# Fitting a minibinder to the strands and helix of a peptidase domain

The surface this binder covers is a stretch of β-sheet with hydrophobic side chains exposed, bordered by basic loops and an acidic helix. It belongs to a Peptidase S24/S26A/S26B/S26C domain-containing protein from a Gammaproteobacteria bacterium.

Target: MQKDFDKGGCEARAPYVLMVQGDIMEPEFQDGAVIIVDPALPHTHGAYVVADYEGETYFRLFELRDNQMWLVATNKKHVDIEIISQLEVRGVVTQQARSRKLGIKKARHYIKGYEESIAEKEN

Starting binder, 91 residues: QGAENPDARITFEHYIGGEPAYNVIVDFWKEGDLYKANIIMISVEDGEEFEFTLTFRTFEALKKRIESLFTEKDKEEFERKAKEAEKKVNQ

Modelled complex:
Amino acid sequence: MQKDFDKGGCEARAPYVLMVQGDIMEPEFQDGAVIIVDPALPHTHGAYVVADYEGETYFRLFELRDNQMWLVATNKKHVDIEIISQLEVRGVVTQQARSRKLGIKKARHYIKGYEESIAEKEN
Amino acid sequence: QGAENPDARITFEHYIGGEPAYNVIVDFWKEGDLYKANIIMISVEDGEEFEFTLTFRTFEALKKRIESLFTEKDKEEFERKAKEAEKKVNQ
Repeated sequence: MQKDFDKGGCEARAPYVLMVQGDIMEPEFQDGAVIIVDPALPHTHGAYVVADYEGETYFRLFELRDNQMWLVATNKKHVDIEIISQLEVRGVVTQQARSRKLGIKKARHYIKGYEESIAEKEN
Repeated sequence: QGAENPDARITFEHYIGGEPAYNVIVDFWKEGDLYKANIIMISVEDGEEFEFTLTFRTFEALKKRIESLFTEKDKEEFERKAKEAEKKVNQ
């Protein structure tokens, strides 16, 4: 039995690549940065997420503050968003691409033990 | 093996709006049971580079993700190159 063949939506749950627009997540994520997002990871406090909230899509830092969820802008020129209704997390950022123009000398990795988790989950 | 000593390499152009936008270099290798690719995208316009890695349980899944990220001019040539790369990675 071939598990990959039998898994409907396997490609839909695979990591994908996005380009960052704007300055909301500066300094860590600049305009034009390339990030890799994994839709299968759980969003936890301190994770960077791509999420839908009240009809809009956000790229933000996910924080738990006294059991309240927040979508946090790391650039403090922008306001944080308190989550008081349905949050739909599309995925968790695992990597930012190396980019000479953006001064990112090596790819940055955000999930400790990520590759080990891929081996364990897909076995 | 590894990103610095990969088992196989594919190059192609990524097209946007019918014009070449990036030269793409993909290096493949295995680490244990995981298939890995290091991807470098180089802008044709100004030479800007982006480099990142992808990790999948199967070569087919890794190949399909790369196909979905990029628009190649010659899909049959890409498929032939990918088949050759898979053989090298599995040696």

The binder's fourth strand pairs with the target backbone at Gln95 and Arg98, while its helix lies over target Pro15 and Val17. Each candidate makes several swaps in the template, the best binder so far, and is compared with it. All structures and changes in binding here are computed, and none is measured.

## Candidate 1

For Glu48Lys/Thr58Arg, the predicted verdict is a severely impaired binder. No reliable complex emerges. Binder Glu48 forms a salt bridge with target Lys101 in the template, so a lysine here plausibly turns attraction into repulsion. Thr58 has no consistent partner, though arginine could contribute to the loss.

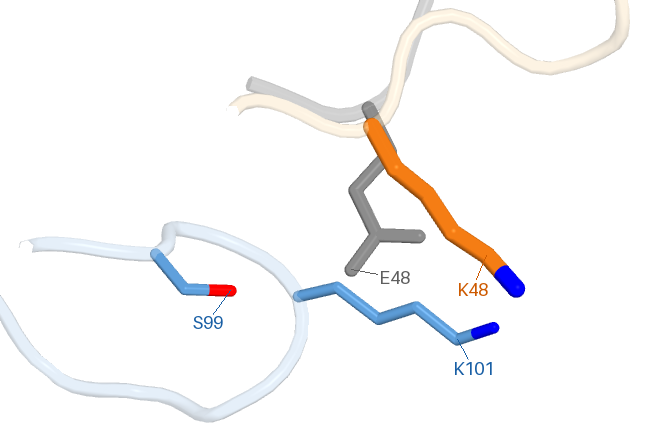
Glu48Lys overlaid on the template's pose near target Ser99 and Lys101, with the old side chain gray, the new one orange and target residues blue. In every panel, a dashed line is a polar contact in that particular model; the text counts only contacts that most of the models share.

## Candidate 2

The Phe50Glu/Thr53Glu/Phe56Leu swaps sharply compromise predicted affinity. The binder's placement becomes uncertain. Its Phe50 normally covers target Met19, Val34 and Ser99, a largely nonpolar spot where a carboxylate is probably costly. Thr53's hydrogen bonding to target Gln95 and Phe56's contact with target Ala14 and Pro15 are also at stake.

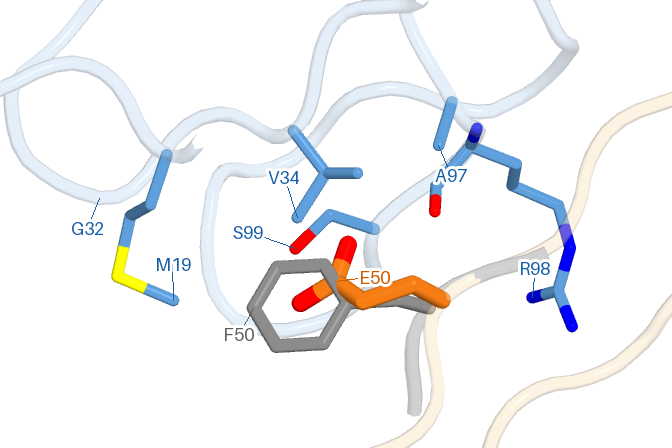
Phe50Glu with target Met19, Val34 and Ser99.

## Candidate 3

The Leu34Phe/Glu48Asp variant is predicted to bind about as strongly, and the template stays. Binder Phe34 keeps leucine's contacts with target Glu115 and Ile118 but loses Ala119. Asp48 trades the salt bridge to target Lys101 for a hydrogen bond to its backbone, while binder Glu49 picks up target Arg100. These conservative exchanges seem to balance.

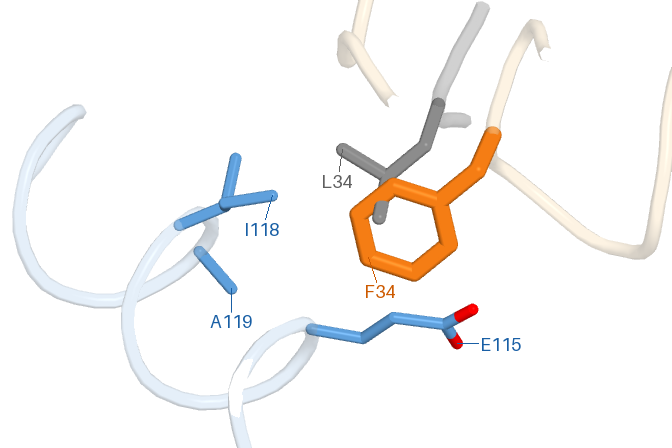
Leu34Phe with target Glu115, Ile118 and Ala119.

## Candidate 4

With Lys36Ile/Glu51Ser, predicted binding weakens drastically. There is no dependable docking to inspect, but both swaps remove salt bridges: binder Lys36 to target Glu115, and binder Glu51 to target Arg98. Serine could preserve the backbone pairing, yet is too short to lie along the arginine as glutamate does.

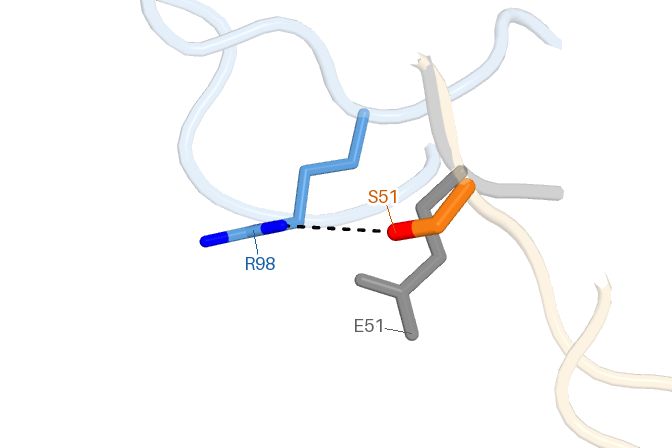
Glu51Ser with target Arg98.

## Candidate 5

Glu48Tyr/Phe52Asn/Arg57Gln comes out as a badly impaired binder in the prediction. The complex is poorly defined. Binder Phe52 sits among target Val17, Val34, Ile36 and Ala97, and a small polar asparagine would leave that hydrophobic patch unfilled. That is the likeliest cause, although the other swaps alter the binder's links to target Lys101 and Asn123.

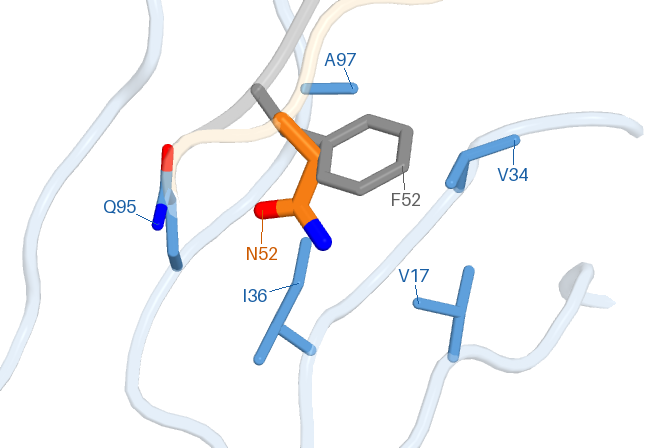
Phe52Asn overlaid on the template's pose, with target Val17, Val34, Ile36 and Ala97.

## Candidate 6

The Phe50Glu/Thr53Glu/Lys64Asn swaps greatly reduce computed affinity. Again the binder finds no clear position, this time with Phe56 intact, which directs suspicion toward the two glutamates without separating them. Asn64 also gives up the lysine's salt bridge to target Glu11.

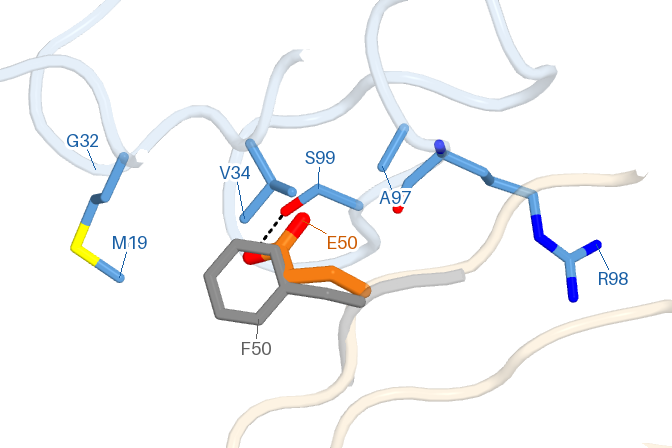
Phe50Glu with target Met19, Val34 and Ala97.

## Candidate 7

The Leu34Ile/Arg57Asn variant is expected to bind far less strongly. No convincing complex forms. Branching at binder position 34 may fit poorly against the target helix at Glu115, Ile118 and Ala119, and Asn57 may fall short of target Asn123, which arginine reaches. Neither obviously explains so large a loss.

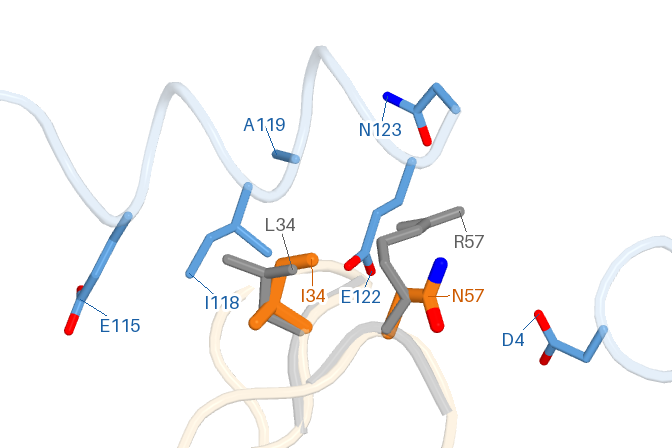
Leu34Ile and Arg57Asn overlaid on the template's pose, with target Glu115, Ile118, Ala119 and Asn123.

## Candidate 8

With Glu49Trp/Phe56Ile, modelled binding weakens. Binder Trp49 rests against target Arg98 and Arg100, at the price of glutamate's salt bridge to Arg98. Ile56 no longer reaches target Ala14 and Pro15. The binder's Glu48 salt bridge and Thr53 side-chain hydrogen bond also go, and the new ring apparently cannot compensate.

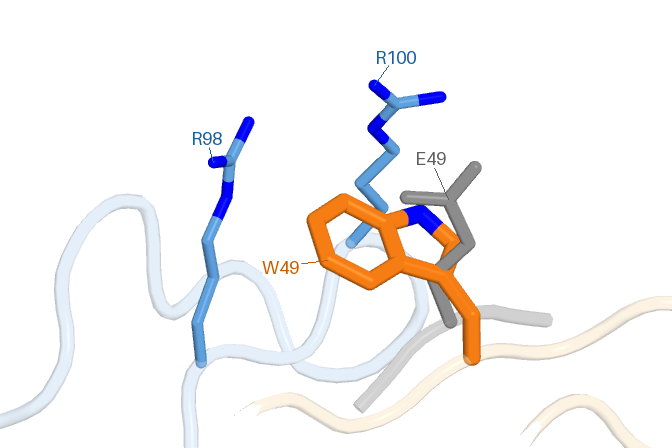
Glu49Trp with target Arg98 and Arg100.

## Candidate 9

For Phe50Tyr/Thr55Ser, the predicted verdict is a much improved binder, and it becomes the template. Binder Tyr50 keeps target Val34 and Ser99 but leaves Met19, while Ser55 touches target Glu115 instead of Ile118.

The whole binder shifts. Its Phe52 gains target Gln95, Thr53 hydrogen-bonds to target His109, and Phe56 settles on target Ile118, although the Lys36 salt bridge is lost. The benefit may lie in this reseating, which cannot be assigned to either swap alone.

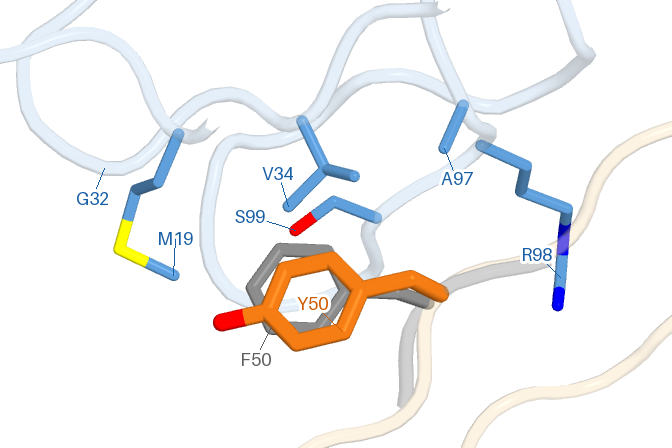
Phe50Tyr with target Met19, Val34 and Ser99.

## Candidate 10

The Gly17Asn/Arg65Tyr swaps heavily compromise predicted affinity. Binder Tyr65 retains arginine's contact with target Pro15 and hydrogen bond to Tyr114, and adds Ile118. Asn17 only grazes target Lys3 and Asp6. Elsewhere, binder Phe52 loses target Val34 and Gln95, and Thr53 loses target His109. Replacing a flexible loop glycine may disturb how the sheet sits.

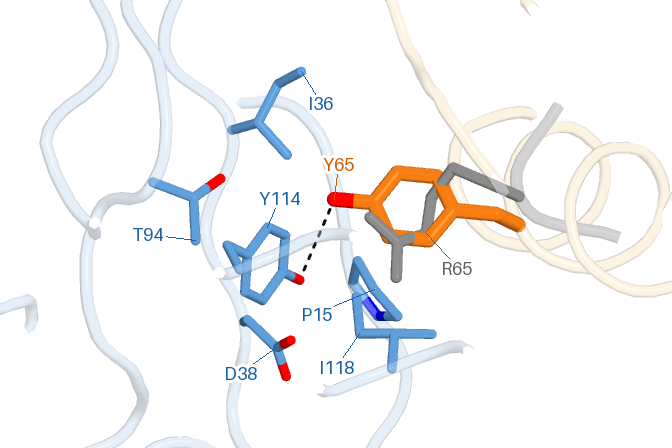
Arg65Tyr with target Pro15, Tyr114 and Ile118.

## Candidate 11

The Thr58Val/Ala61Leu variant is predicted to bind far less strongly. Its docking is unresolved. Both original binder residues merely brush target Glu122, so lost contacts explain little. Leucine may be too bulky there, or valine may miss a structural role of the threonine hydroxyl just before the binder's helix.

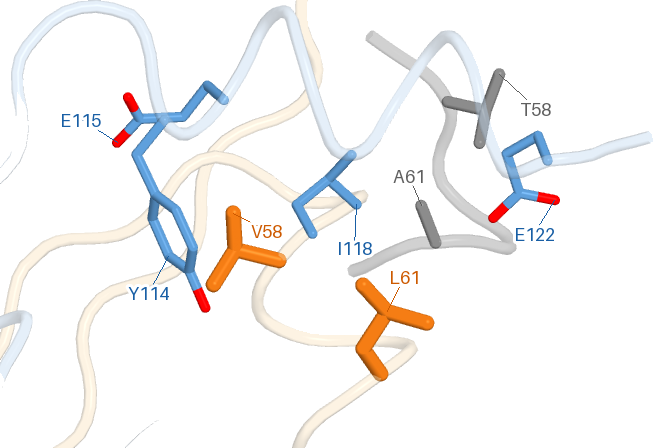
Thr58Val and Ala61Leu overlaid on the template's pose, with target Ile118 and Glu122.

## Candidate 12

With Thr53Glu/Arg65Ala, predicted binding declines. Binder Glu53 keeps the backbone bond to target Gln95 but misses His109, and Ala65 abandons target Pro15 and Tyr114. The binder moves, with Phe52 slipping off target Val34 and Leu69 off target Ile36. Truncating position 65 plausibly removes a support for the helix.

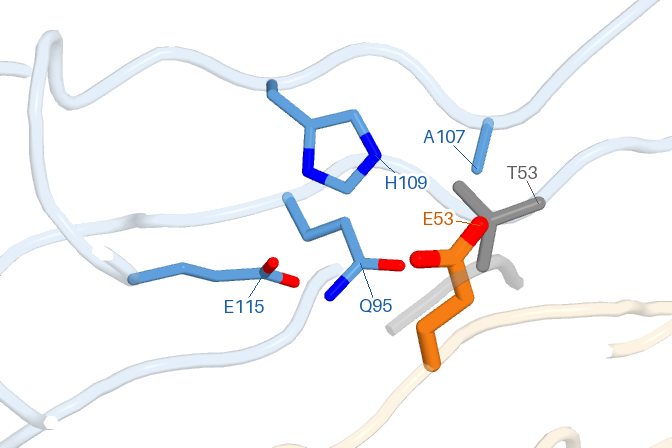
Thr53Glu with target Gln95, Ala107 and His109.

## Candidate 13

Gln1Met/Arg65Tyr is predicted to be an improved binder and takes over as the template. Binder Tyr65 now lies against target Pro15, Ile36, Tyr114 and Ile118, hydrogen-bonding to Thr94 as well as Tyr114, and binder Phe52 gains target Gln96. Met1 makes no lasting contact. A ring with a polar tip seems to suit this mixed pocket, which suggests that Asn17 was the trouble in candidate 10.

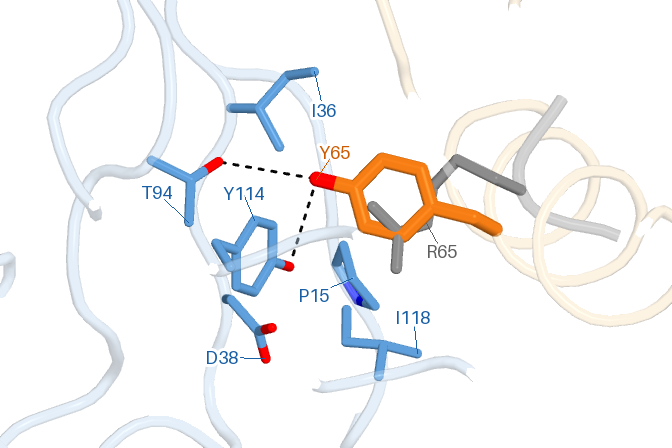
Arg65Tyr with target Pro15, Ile36, Thr94, Tyr114 and Ile118.

## Candidate 14

The Tyr50Phe/Phe56Val/Tyr65Phe swaps cut computed affinity severely. Binder Phe50 regains target Met19, but Val56 scarcely reaches target Ile118. Phe65, lacking the hydroxyl, forms no hydrogen bonds and keeps only target Pro15. The binder shifts, losing contacts at Phe52 and Thr53. Both hydroxyls and the ring at 56 go together, so their shares are unknown.

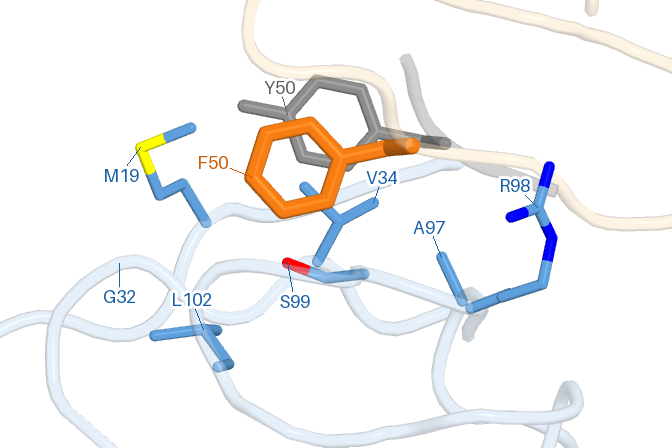
Tyr50Phe with target Met19, Val34, Ala97 and Ser99.

## Candidate 15

The Pro20Leu/Thr53Glu/Tyr65His variant is predicted to bind more strongly, and is the new template. Binder Glu53 keeps the backbone bond to target Gln95, hydrogen-bonds to His109 and adds contact with Ala107. His65 gives up target Thr94 and Ile118 but retains Pro15, Ile36 and the Tyr114 hydrogen bond. Binder Phe52 gains target Val17, while Leu20 has no regular partner.

Glutamate at 53 is evidently acceptable in this setting, so its earlier losses may owe more to the accompanying Glu50 or Ala65.

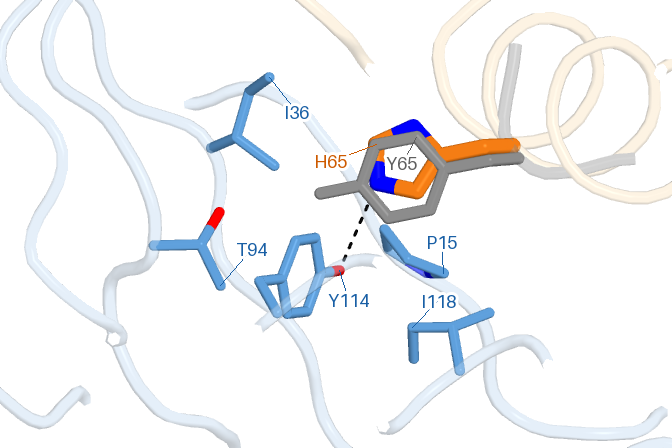
Tyr65His with target Pro15, Ile36 and Tyr114.

## Candidate 16

With Glu48Arg/Glu51Asp/Leu69Asn, predicted binding falls steeply. The binder cannot be placed with any assurance. Its Arg48 would face the like charge of target Lys101, and Asp51 has less reach along target Arg98. Asn69 puts a polar amide where leucine covers target Pro15, Tyr16, Val17 and Ile36. Any of these could hurt.

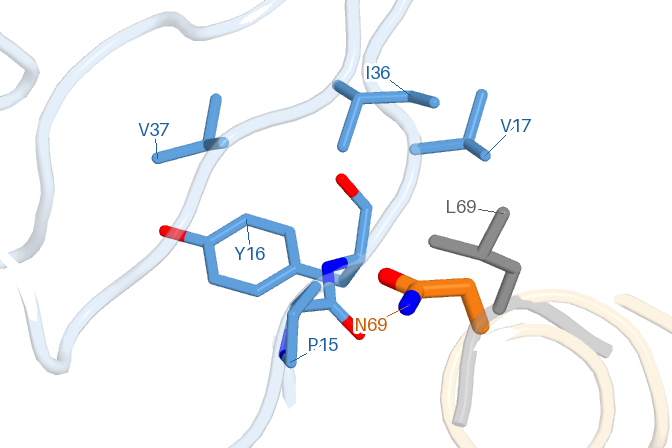
Leu69Asn overlaid on the template's pose, with target Pro15, Tyr16, Val17 and Ile36.

## Candidate 17

For Glu48Asp/Lys64Arg/Leu69Ile, the predicted verdict is an impaired binder. Binder Asp48 makes a salt bridge to target Lys101, while Arg64 loses lysine's faint touch on target Glu122. Ile69 drops target Tyr16, binder Met41 leaves target Val17, and Phe52 leaves target Gln96. Looser packing seems to outweigh the added charge pair.

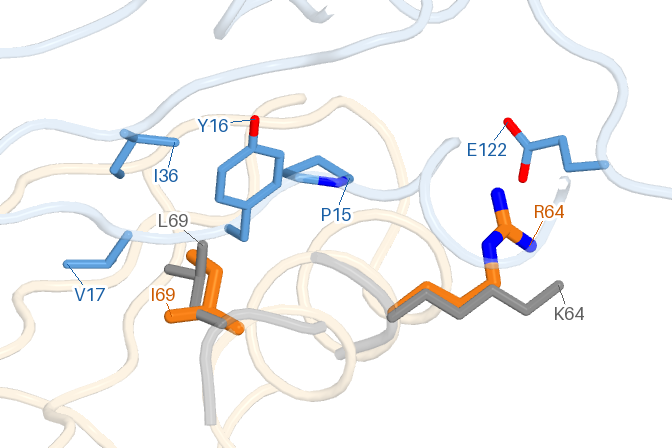
Leu69Ile and Lys64Arg with target Pro15, Tyr16, Val17, Ile36 and Glu122.

## Candidate 18

The Ile16Gln/His65Phe/Leu69Met swaps strongly compromise modelled affinity. Binder Phe65 touches target Ile118 but loses Ile36 and cannot hydrogen-bond to Tyr114. Met69 loses target Pro15 and Tyr16, and binder Ser68 no longer bonds to the Pro15 backbone. Gln16's new contact with target Met1 apparently does little to offset this loosened helix.

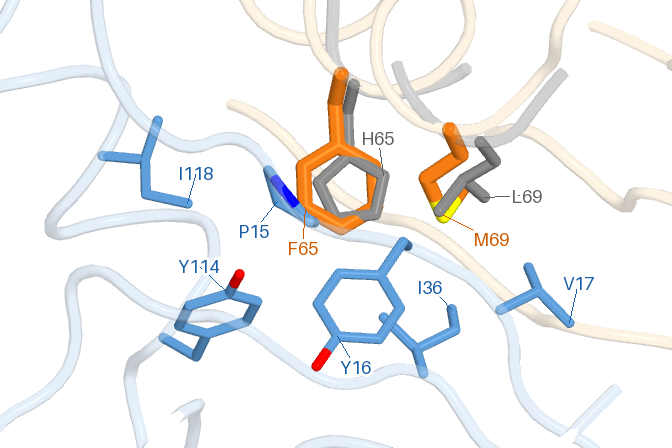
His65Phe and Leu69Met with target Pro15, Tyr16, Ile36 and Tyr114.

## Candidate 19

The Glu53Leu/Phe56Tyr/His65Ile variant is expected to bind much less strongly. No trustworthy arrangement appears. The side chains of binder Leu53 and Ile65 cannot supply the hydrogen bonds to target His109 and Tyr114, and Tyr56 adds a hydroxyl near the nonpolar target Ile118. Losing those polar anchors is a reasonable explanation, though untested separately.

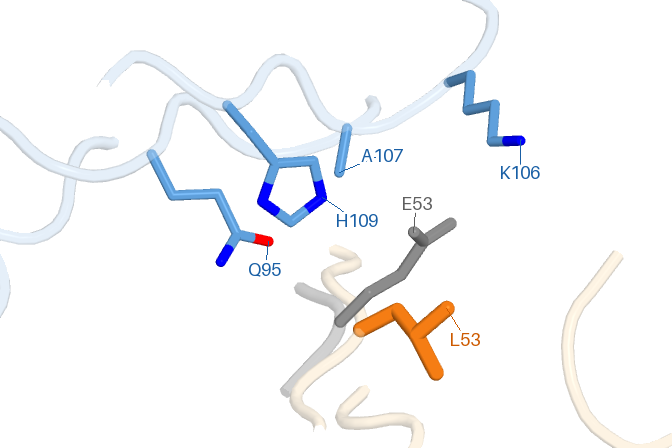
Glu53Leu overlaid on the template's pose, with target Gln95, Ala107 and His109.

## What this target wants

The best design is candidate 15, which carries Gln1Met/Pro20Leu/Phe50Tyr/Thr53Glu/Thr55Ser/Arg65His relative to the start. It is predicted to bind far better, with a confidently modelled interface.

Final binder: MGAENPDARITFEHYIGGELAYNVIVDFWKEGDLYKANIIMISVEDGEEYEFELSFRTFEALKKHIESLFTEKDKEEFERKAKEAEKKVNQ

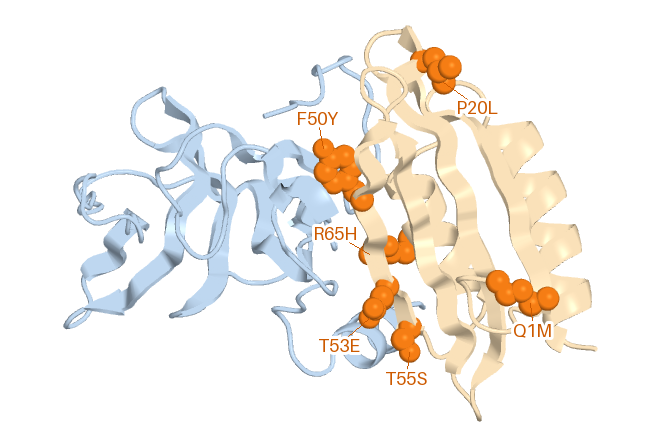
The final complex, with the target pale blue, the binder pale orange and side chains that differ from the start as orange spheres.

The predictions favor a binder strand paired with target Gln95 and Arg98 that presents aromatic rings to the sheet: Tyr50 over target Val34 and Ser99, and Phe52 over target Val17, Val34 and Ile36. Polar residues alternate with them, Glu51 pairing with target Arg98 and Glu53 or Thr53 hydrogen-bonding to target His109. Binder position 48 appears to prefer an acid beside target Lys101. Toward the target's helix, Phe56 covers Ile118 and Arg57 forms a salt bridge with Glu116.

On the binder's helix, the predictions favor histidine or tyrosine at 65, able both to cover target Pro15 and Ile36 and to hydrogen-bond to Tyr114. Leucine fits best at 69, spanning target Pro15, Tyr16, Val17 and Ile36.

Since swaps always come in groups, the warnings are inferences. The predictions argue against positive charge at binder position 48, shorter side chains at 51, nonaromatic polar residues at 50, 52 or 69, replacing Phe56, and any side chain at 65 that cannot form a hydrogen bond.